Designing a minibinder for an anti-sigma factor antagonist

The target, an anti-sigma factor antagonist from Acidobacteriota: MALEIRDREVEDVVVLDLEGRLIMGAEATALRGAIDSLTGKGKNRVILNLKQVDYIDSTGLGTLAVGHSSLEKAGGAMKLLNLSKRSAELLVLTKLSTIFQMFDDEQAAINSFFTGREVRRFDILEFVRSEANKPQHLGEDGGLGQSGERFDGNGDRGV

The starting binder, 88 residues long: SPEEEEEEEKEELREAILKFFKFMVEEYRAAKRAAKKAGAKDLPAGAYTKEDLEDIMDMVLRKMKKVAGFTDDEVEDVRKEFEKILNQ

Co-folded model of the target and the binder:
């Protein structure tokens, strides 16, 4: 199994630390099962920490959408934390950045579940642009690999 | 004009979301075909169910209205397209 999932709880929010690849097969099944287990326990405020996820295919994106929908139906949400540059580019290209809340700071993600707390804005377009232009390259952006099917929705803006 | 740019951005989002939903429905249908071919009664663990797809439709429509500024009429038009894709 190429996806490891560890959970921890902070301020009644579950943080799932994922490591590996989020792809069709046992990996997507494992994530779906972890989320279903949480909703079954009444734990519906979930952050996926993607810092160590180096590849997401189209089925993985679908699994994220299903998990998000399940958690919202239960009265909560799924929020994305620490997207790699490649995963962020995929969300921008597919326009799926519109349906997920994304963060580069865990406390901001946690705060976003609570009315009245300050939440720093995460600008995914700025993130994608700034990573591409950095003269110092950290080298830890996970590749998306290329076995995944990419949703190709005309990402060009008109005019 | 800013109004024309906003409408084009909404159209691009609409098209991208419908395309992604179609991909998910096709995966659901493929899983149903594989289960039928194998003689299984249920979809494999982790496969999308029809209820999953209906729930995603509802969530995405709420996000389009709340976050992307779609009007009720625009949301209803997208809902009809989702239902067409789901029920083909």
């Amino acid at each position: 199994m190429a996806l490891e999932i560890r959970d921890r709880e902070v301020e009644d929010v579950v943080v799932l630390d994922l490591e590996g690849r989020l792809i069709m097969g046992a990996e997507a099944t494992a994530l779906r099962g972890a989320i279903d287990s949480l909703t079954g326990k009444g734990k519906n405020r979930v952050i996926l920490n993607l810092k160590q996820v180096d590849y997401i295919d189209s089925t993985g994106l679908g699994t994220l959408a299903v998990g998000h929908s399940s958690l919202e139906k239960a009265g909560g949400a799924m929020k994305l934390l620490n997207l790699s540059k490649r995963s962020a580019e995929l969300l921008v290209l597919t326009k799926l950045s519109t349906i997920f809340q994304m963060f580069d700071d865990e406390q901001a993600a946690i705060n976003s579940f609570f009315t009245g707390r300050e939440v720093r804005r995460f600008d995914i377009l700025e993130f994608v642009r700034s990573e591409a232009n950095k003269p110092q390259h950290l080298g830890e952006d996970g590749g998306l690999g290329q076995s995944g099917e990419r949703f190709d929705g005309n990402g060009d803006r008109g005019v | 004009s800013p109004e024309e740019e906003e409408e084009e951005e909404k159209e691009e989002l609409r098209e991208a979301i419908l395309k992604f939903f179609k991909f998910m429905v096709e995966e659901y249908r493929a899983a149903k075909r594989a289960a039928k071919k194998a003689g299984a009664k249920d979809l494999p663990a982790g496969a999308y169910t029809k209820e999953d797809l209906e729930d995603i439709m509802d969530m995405v429509l709420r996000k389009m209205k709340k976050v992307a500024g779609f009007t009720d009429d625009e949301v209803e038009d997208v809902r009809k397209e989702f239902e067409k894709i789901l029920n083909q």

The site is mostly helical. Target residues L61, G62, A65 and V66 form a nonpolar patch, joined by L96 and I99, while R32, E72, K73 and K95 supply charges. The binder meets this surface with helix 1, helix 2 and a loop. All structures and binding outcomes here are computed, not measured. Each variant is built on the best design so far, called the current lead, which at first is the starting binder. Every replacement is in the binder.

1. Should I prioritize Y48→N? Result: No, predicted binding falls sharply. In the binder's loop, Y48 lies against target G62 and V66. Asparagine instead touches target T59 and hydrogen-bonds to R32, while binder E51 loses its salt bridge to target K73. Glycine has no side chain and leaves room for a broad ring, so the small amide probably leaves that surface poorly covered.

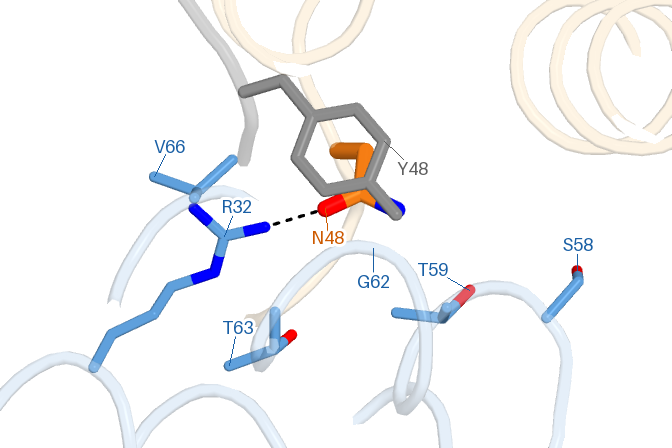
Y48→N, with the old side chain in gray, the new one in orange, and target residues including R32, T59, G62 and V66 in blue. In every panel, a dashed line is a polar contact in that particular model; the text counts only contacts that most of the models share.

2. Before I order F23→Y with R62→K, does the pair hurt binding? Result: Yes, modelled binding suffers badly. In the current lead, F23 on helix 1 touches target S58, and R62 on helix 2 forms a salt bridge with target E72. The variant cannot be placed reliably on the target, so its contacts are unknown and neither replacement can be singled out.

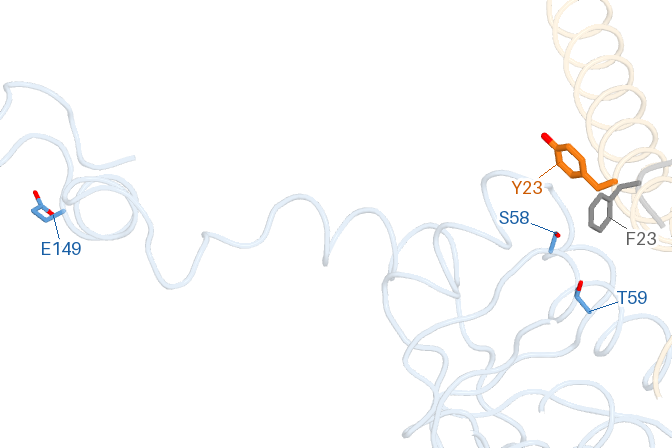
F23→Y with target S58, T59 and E149.

3. How does D52→Y compare with the current lead in affinity? Result: It is predicted to fall far short. D52 on helix 2 pairs with target R32 and rests against V66. No dependable binding arrangement emerges with tyrosine. Removing the negative charge opposite an arginine is a plausible cause, as is the added bulk.

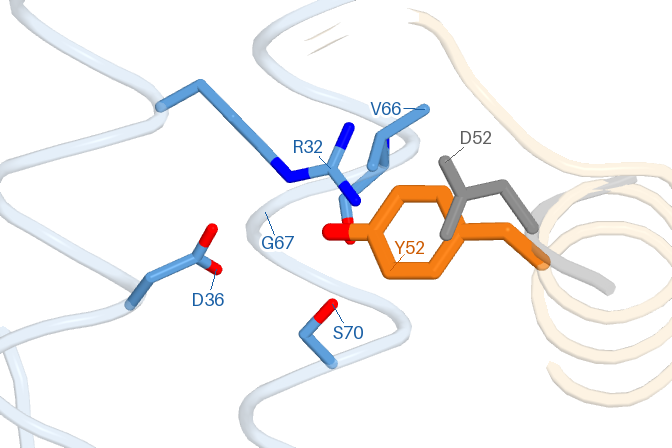
D52→Y laid onto the earlier design's pose, with target R32, D36 and V66.

4. Briefly: D55→T and binding? Result: The prediction is a severe impairment. D55 on helix 2 lies against target K73 and forms a salt bridge with it, while its backbone hydrogen-bonds to target S69. The variant's position on the target is uncertain, but threonine lacks the charge and its branched side chain suits helices poorly. Either could contribute.

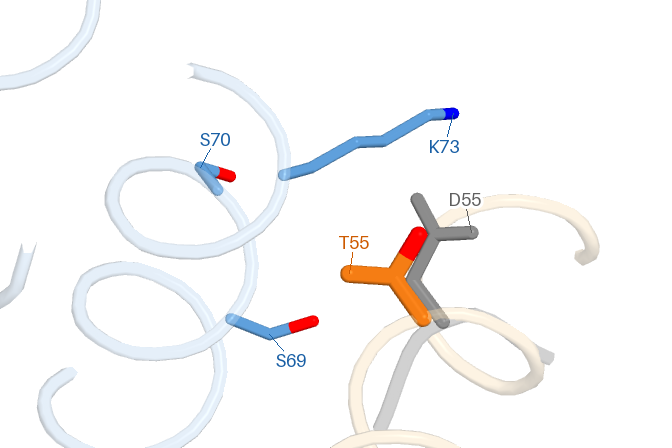
D55→T overlaid on the earlier design's pose, with target S69, S70 and K73.

5. Can I order A16→M without worrying about losing binding? Result: No, binding is expected to drop steeply. A16 on helix 1 sits against target K95. With methionine, the binder finds no convincing way to dock. A space that suits a methyl group may be too tight for a long side chain.

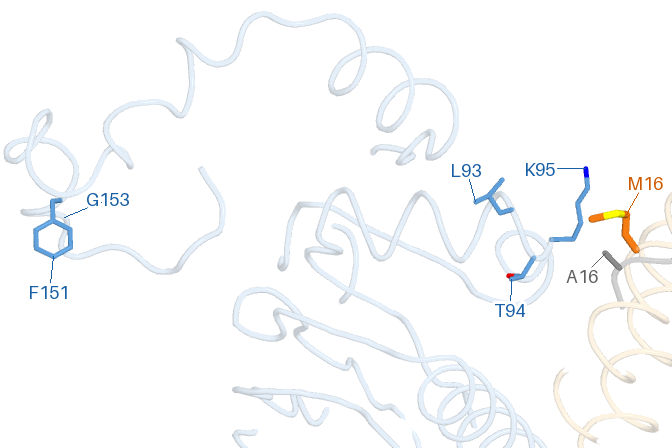
A16→M with target L93, T94 and K95.

6. Is A16→F with F23→H an upgrade? Result: No, a large predicted downgrade. These helix 1 positions originally meet target K95 and S58, respectively, and their new contacts cannot be assigned with confidence. Crowding at position 16 would agree with variant 5, although the histidine may also matter.

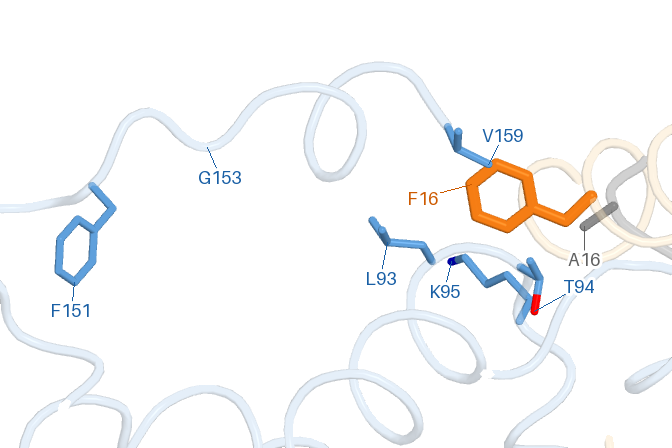
A16→F with target L93, T94, K95 and F151.

7. Should I prioritize F23→N when choosing binders to make? Result: Yes, predicted binding rises, and this variant becomes the current lead. Asparagine gives up the ring's contact with target S58 and makes no lasting contact of its own, while binder F20, a turn away, now also reaches target A65. Removing the ring may let helix 1 settle more closely against the nonpolar patch.

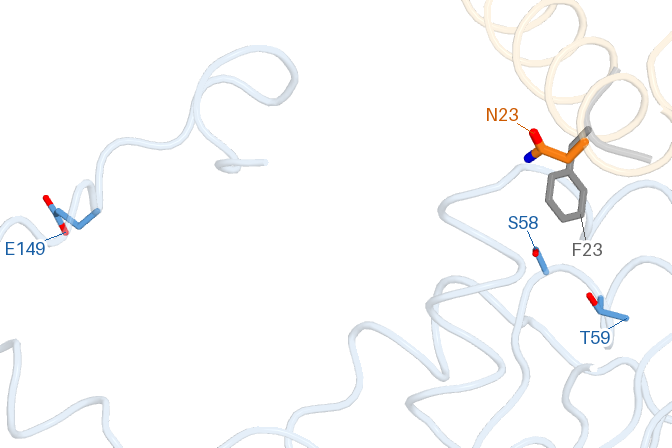
F23→N with target S58, T59 and E149.

8. Before L13→S and K63→R go on the order sheet together, do they hurt binding? Result: Yes, computed binding suffers greatly. On helix 1, serine loses the contact that L13 makes with target T98. On helix 2, K63 touches target H68 and pairs with E72, whereas arginine only grazes T98 and I99. Binder D55 and M59 also lose some contact. Both lost packing and the lost salt bridge could matter, and their effects cannot be separated.

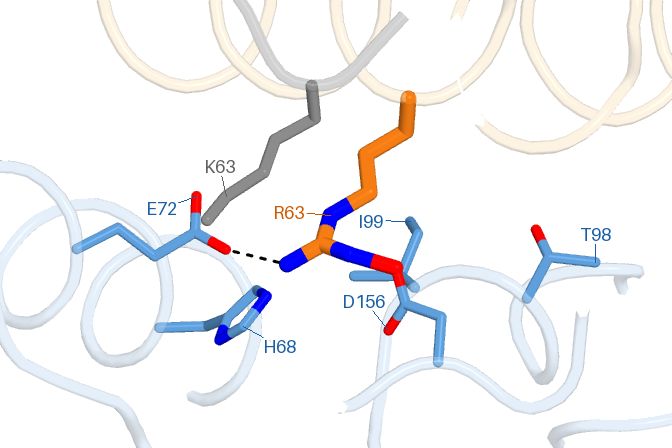
K63→R with target H68, E72, T98 and I99.

9. How does the affinity of I56→N compare with that of the current lead? Result: The predictions match closely, and the replacement is not kept. I56 on helix 2 rests against target A65 and V66. Asparagine instead hydrogen-bonds to the backbone of A65, which may offset the lost packing. Hydrogen bonds from binder Y48 to target T59 and from binder D55 to target S69 also disappear, with little net effect.

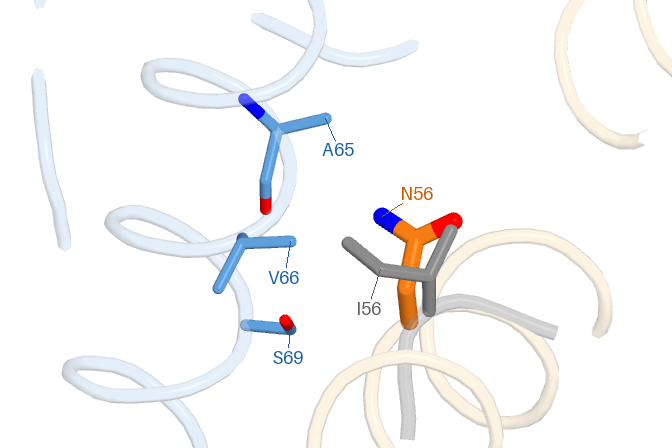
I56→N with target A65, V66 and S69.

10. In short, what do E12→D and M24→N together do to binding? Result: They are predicted to impair it heavily. On helix 1, E12 forms a salt bridge with target K95, and M24 covers target G62. The variant yields no trustworthy complex. Aspartate has less reach and asparagine is shorter and polar, so either replacement could be responsible.

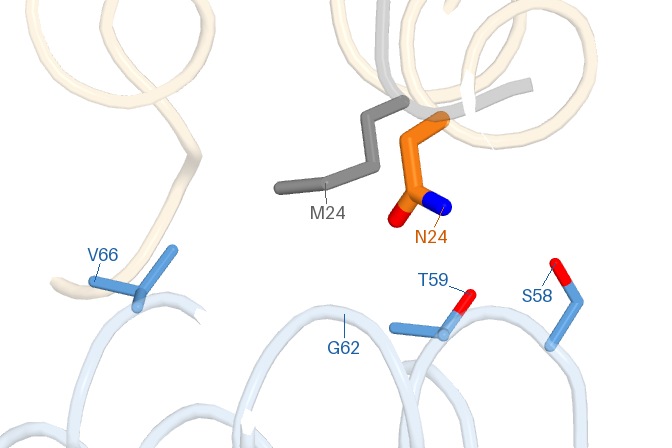
M24→N with target S58, T59, G62 and V66.

11. Can I order R62→K alone without risking binding? Result: No, expect a large drop in modelled binding. R62 forms a salt bridge with target E72, but lysine holds no stable contact despite having the same charge. Arginine's longer reach and broader charged tip probably matter here. This replacement might also account for variant 2, though that has a different parent.

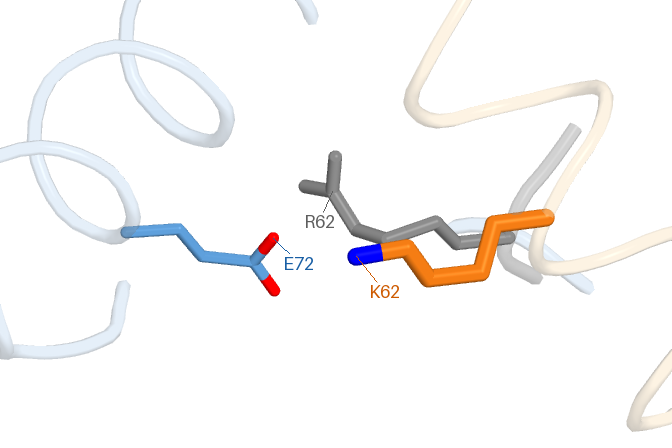
R62→K with target E72.

12. Is V67→R an upgrade? Result: Yes, a predicted upgrade, and it joins F23→N in the current lead. V67 on helix 2 touches target T98. Arginine keeps that contact and adds hydrogen bonds to the backbone of target T98 and I99. Backbone carbonyls are good partners for its charged tip, which seems to outweigh losing the bond from binder Y48 to target T59.

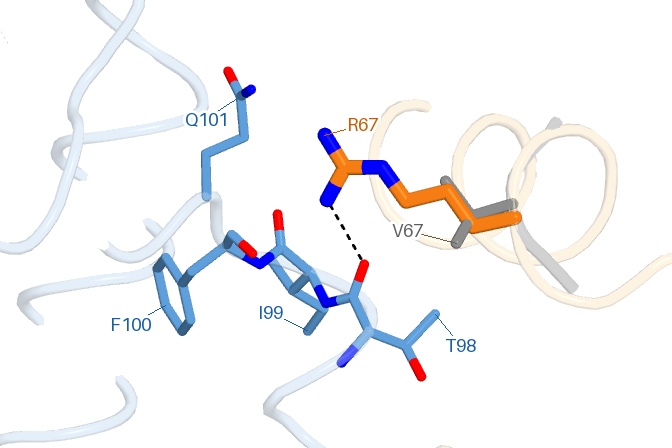
V67→R with target T98, I99, F100 and Q101.

13. Does D55→E deserve priority? Result: No, computed binding falls a long way. Glutamate keeps the packing and salt bridge with target K73, but the backbone hydrogen bond to target S69 goes, as does the bond from binder R67 to target I99. Variant 9 loses the S69 bond without a net penalty, so these contacts do not fully explain the fall.

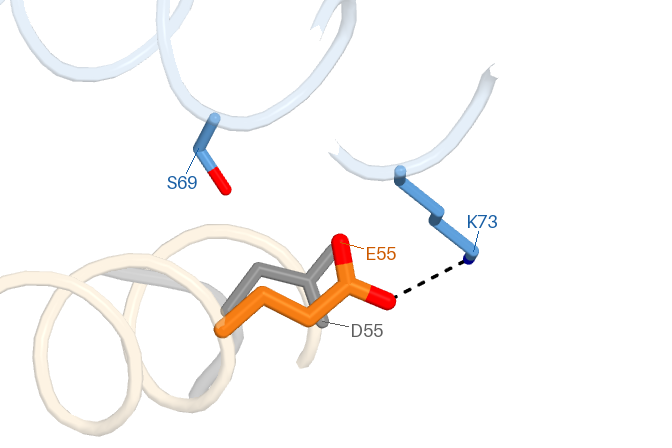
D55→E with target S69 and K73.

14. Before I order E9→R with I56→V, will binding suffer? Result: No, the pair is predicted to help, and both enter the current lead. Position 9 on helix 1 has no persistent target contact before or after. V56 still meets target A65 and V66. Binder M59 now reaches A65 too, and Y48 regains its bond to target T59, although D55 loses its bond to target S69. The smaller valine may allow a closer fit, but the charge reversal at position 9 could also contribute.

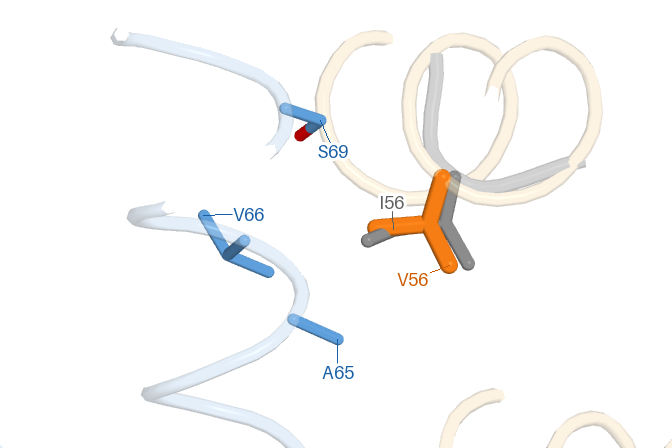
I56→V with target A65, V66 and S69.

15. How does F20→T compare with the current lead? Result: Its predicted affinity falls short. F20 on helix 1 spans target L61, G62, A65 and L96, whereas threonine reaches only L96. Binder M59 and R67 also lose their hold on target I99. The large ring appears to cover nonpolar surface that a short polar side chain cannot.

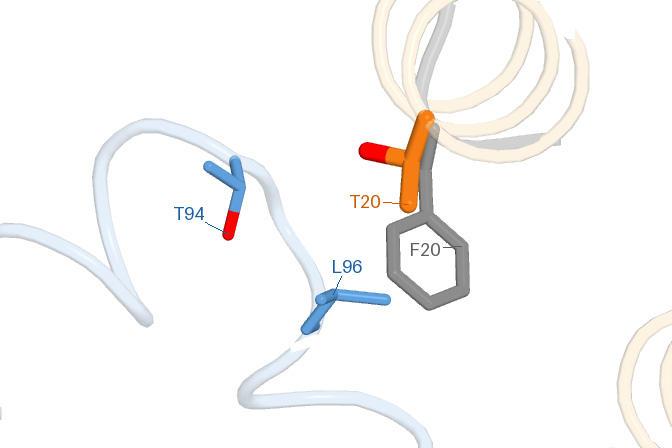
F20→T, with the old binder laid onto the new pose, beside target T94 and L96.

16. Briefly: Y48→S plus R67→S, and binding? Result: The pair impairs predicted binding. S48 only brushes target R32 and V66, giving up tyrosine's coverage of G62 and its bond to T59. S67 loses the bonds to target T98 and I99 and merely skims N154 and G155. Variants 1 and 12 suggest that both losses matter, though their shares are unknown.

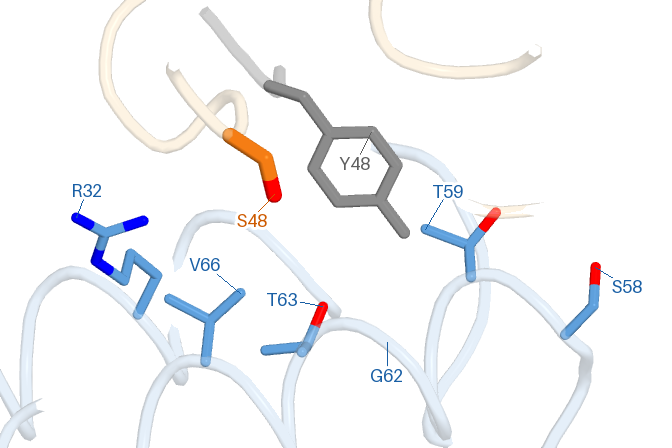
Y48→S with target R32, T59, G62 and V66.

The best design overall is variant 14, which carries E9→R, F23→N, I56→V and V67→R. It is predicted to bind far better than the starting binder, and its interface is modelled with confidence.

Its sequence: SPEEEEEERKEELREAILKFFKNMVEEYRAAKRAAKKAGAKDLPAGAYTKEDLEDVMDMVLRKMKKRAGFTDDEVEDVRKEFEKILNQ

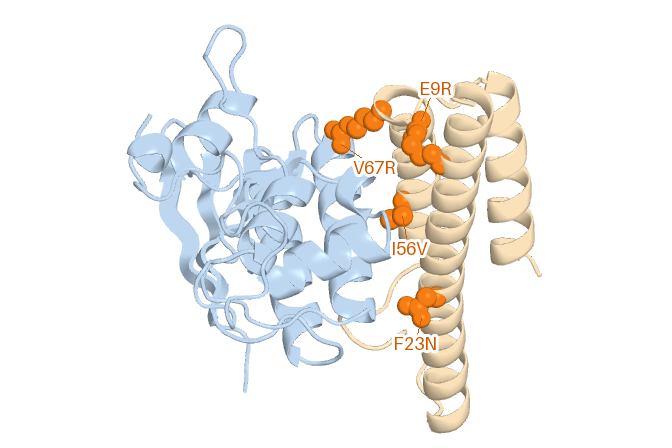
The whole final complex, with the target in pale blue, the binder in pale orange and the side chains that differ from the start as orange spheres.

For this target, the predictions favor a nonpolar center with well-placed charges around it. Aromatic rings at binder F20 and Y48 cover the surface around target G62, supported by binder M24 and M59. Position 56 is more tolerant: asparagine is about neutral, and valine is favored in combination with R9. Binder position 23 does better with asparagine than phenylalanine, and position 67 benefits from an arginine that reaches the backbone of target T98 and I99.

Around that center, the predictions favor aspartates at binder positions 52 and 55, facing target R32 and K73, and arginine at 62, facing target E72. The best design also keeps binder E12, E51 and K63 paired with target K95, K73 and E72, respectively, though none is tested alone. The changes to avoid are adding bulk at position 16, trading the rings at 20 and 48 for small polar groups, and treating like charges as interchangeable: both D55→E and R62→K keep their charge yet sharply lower predicted binding.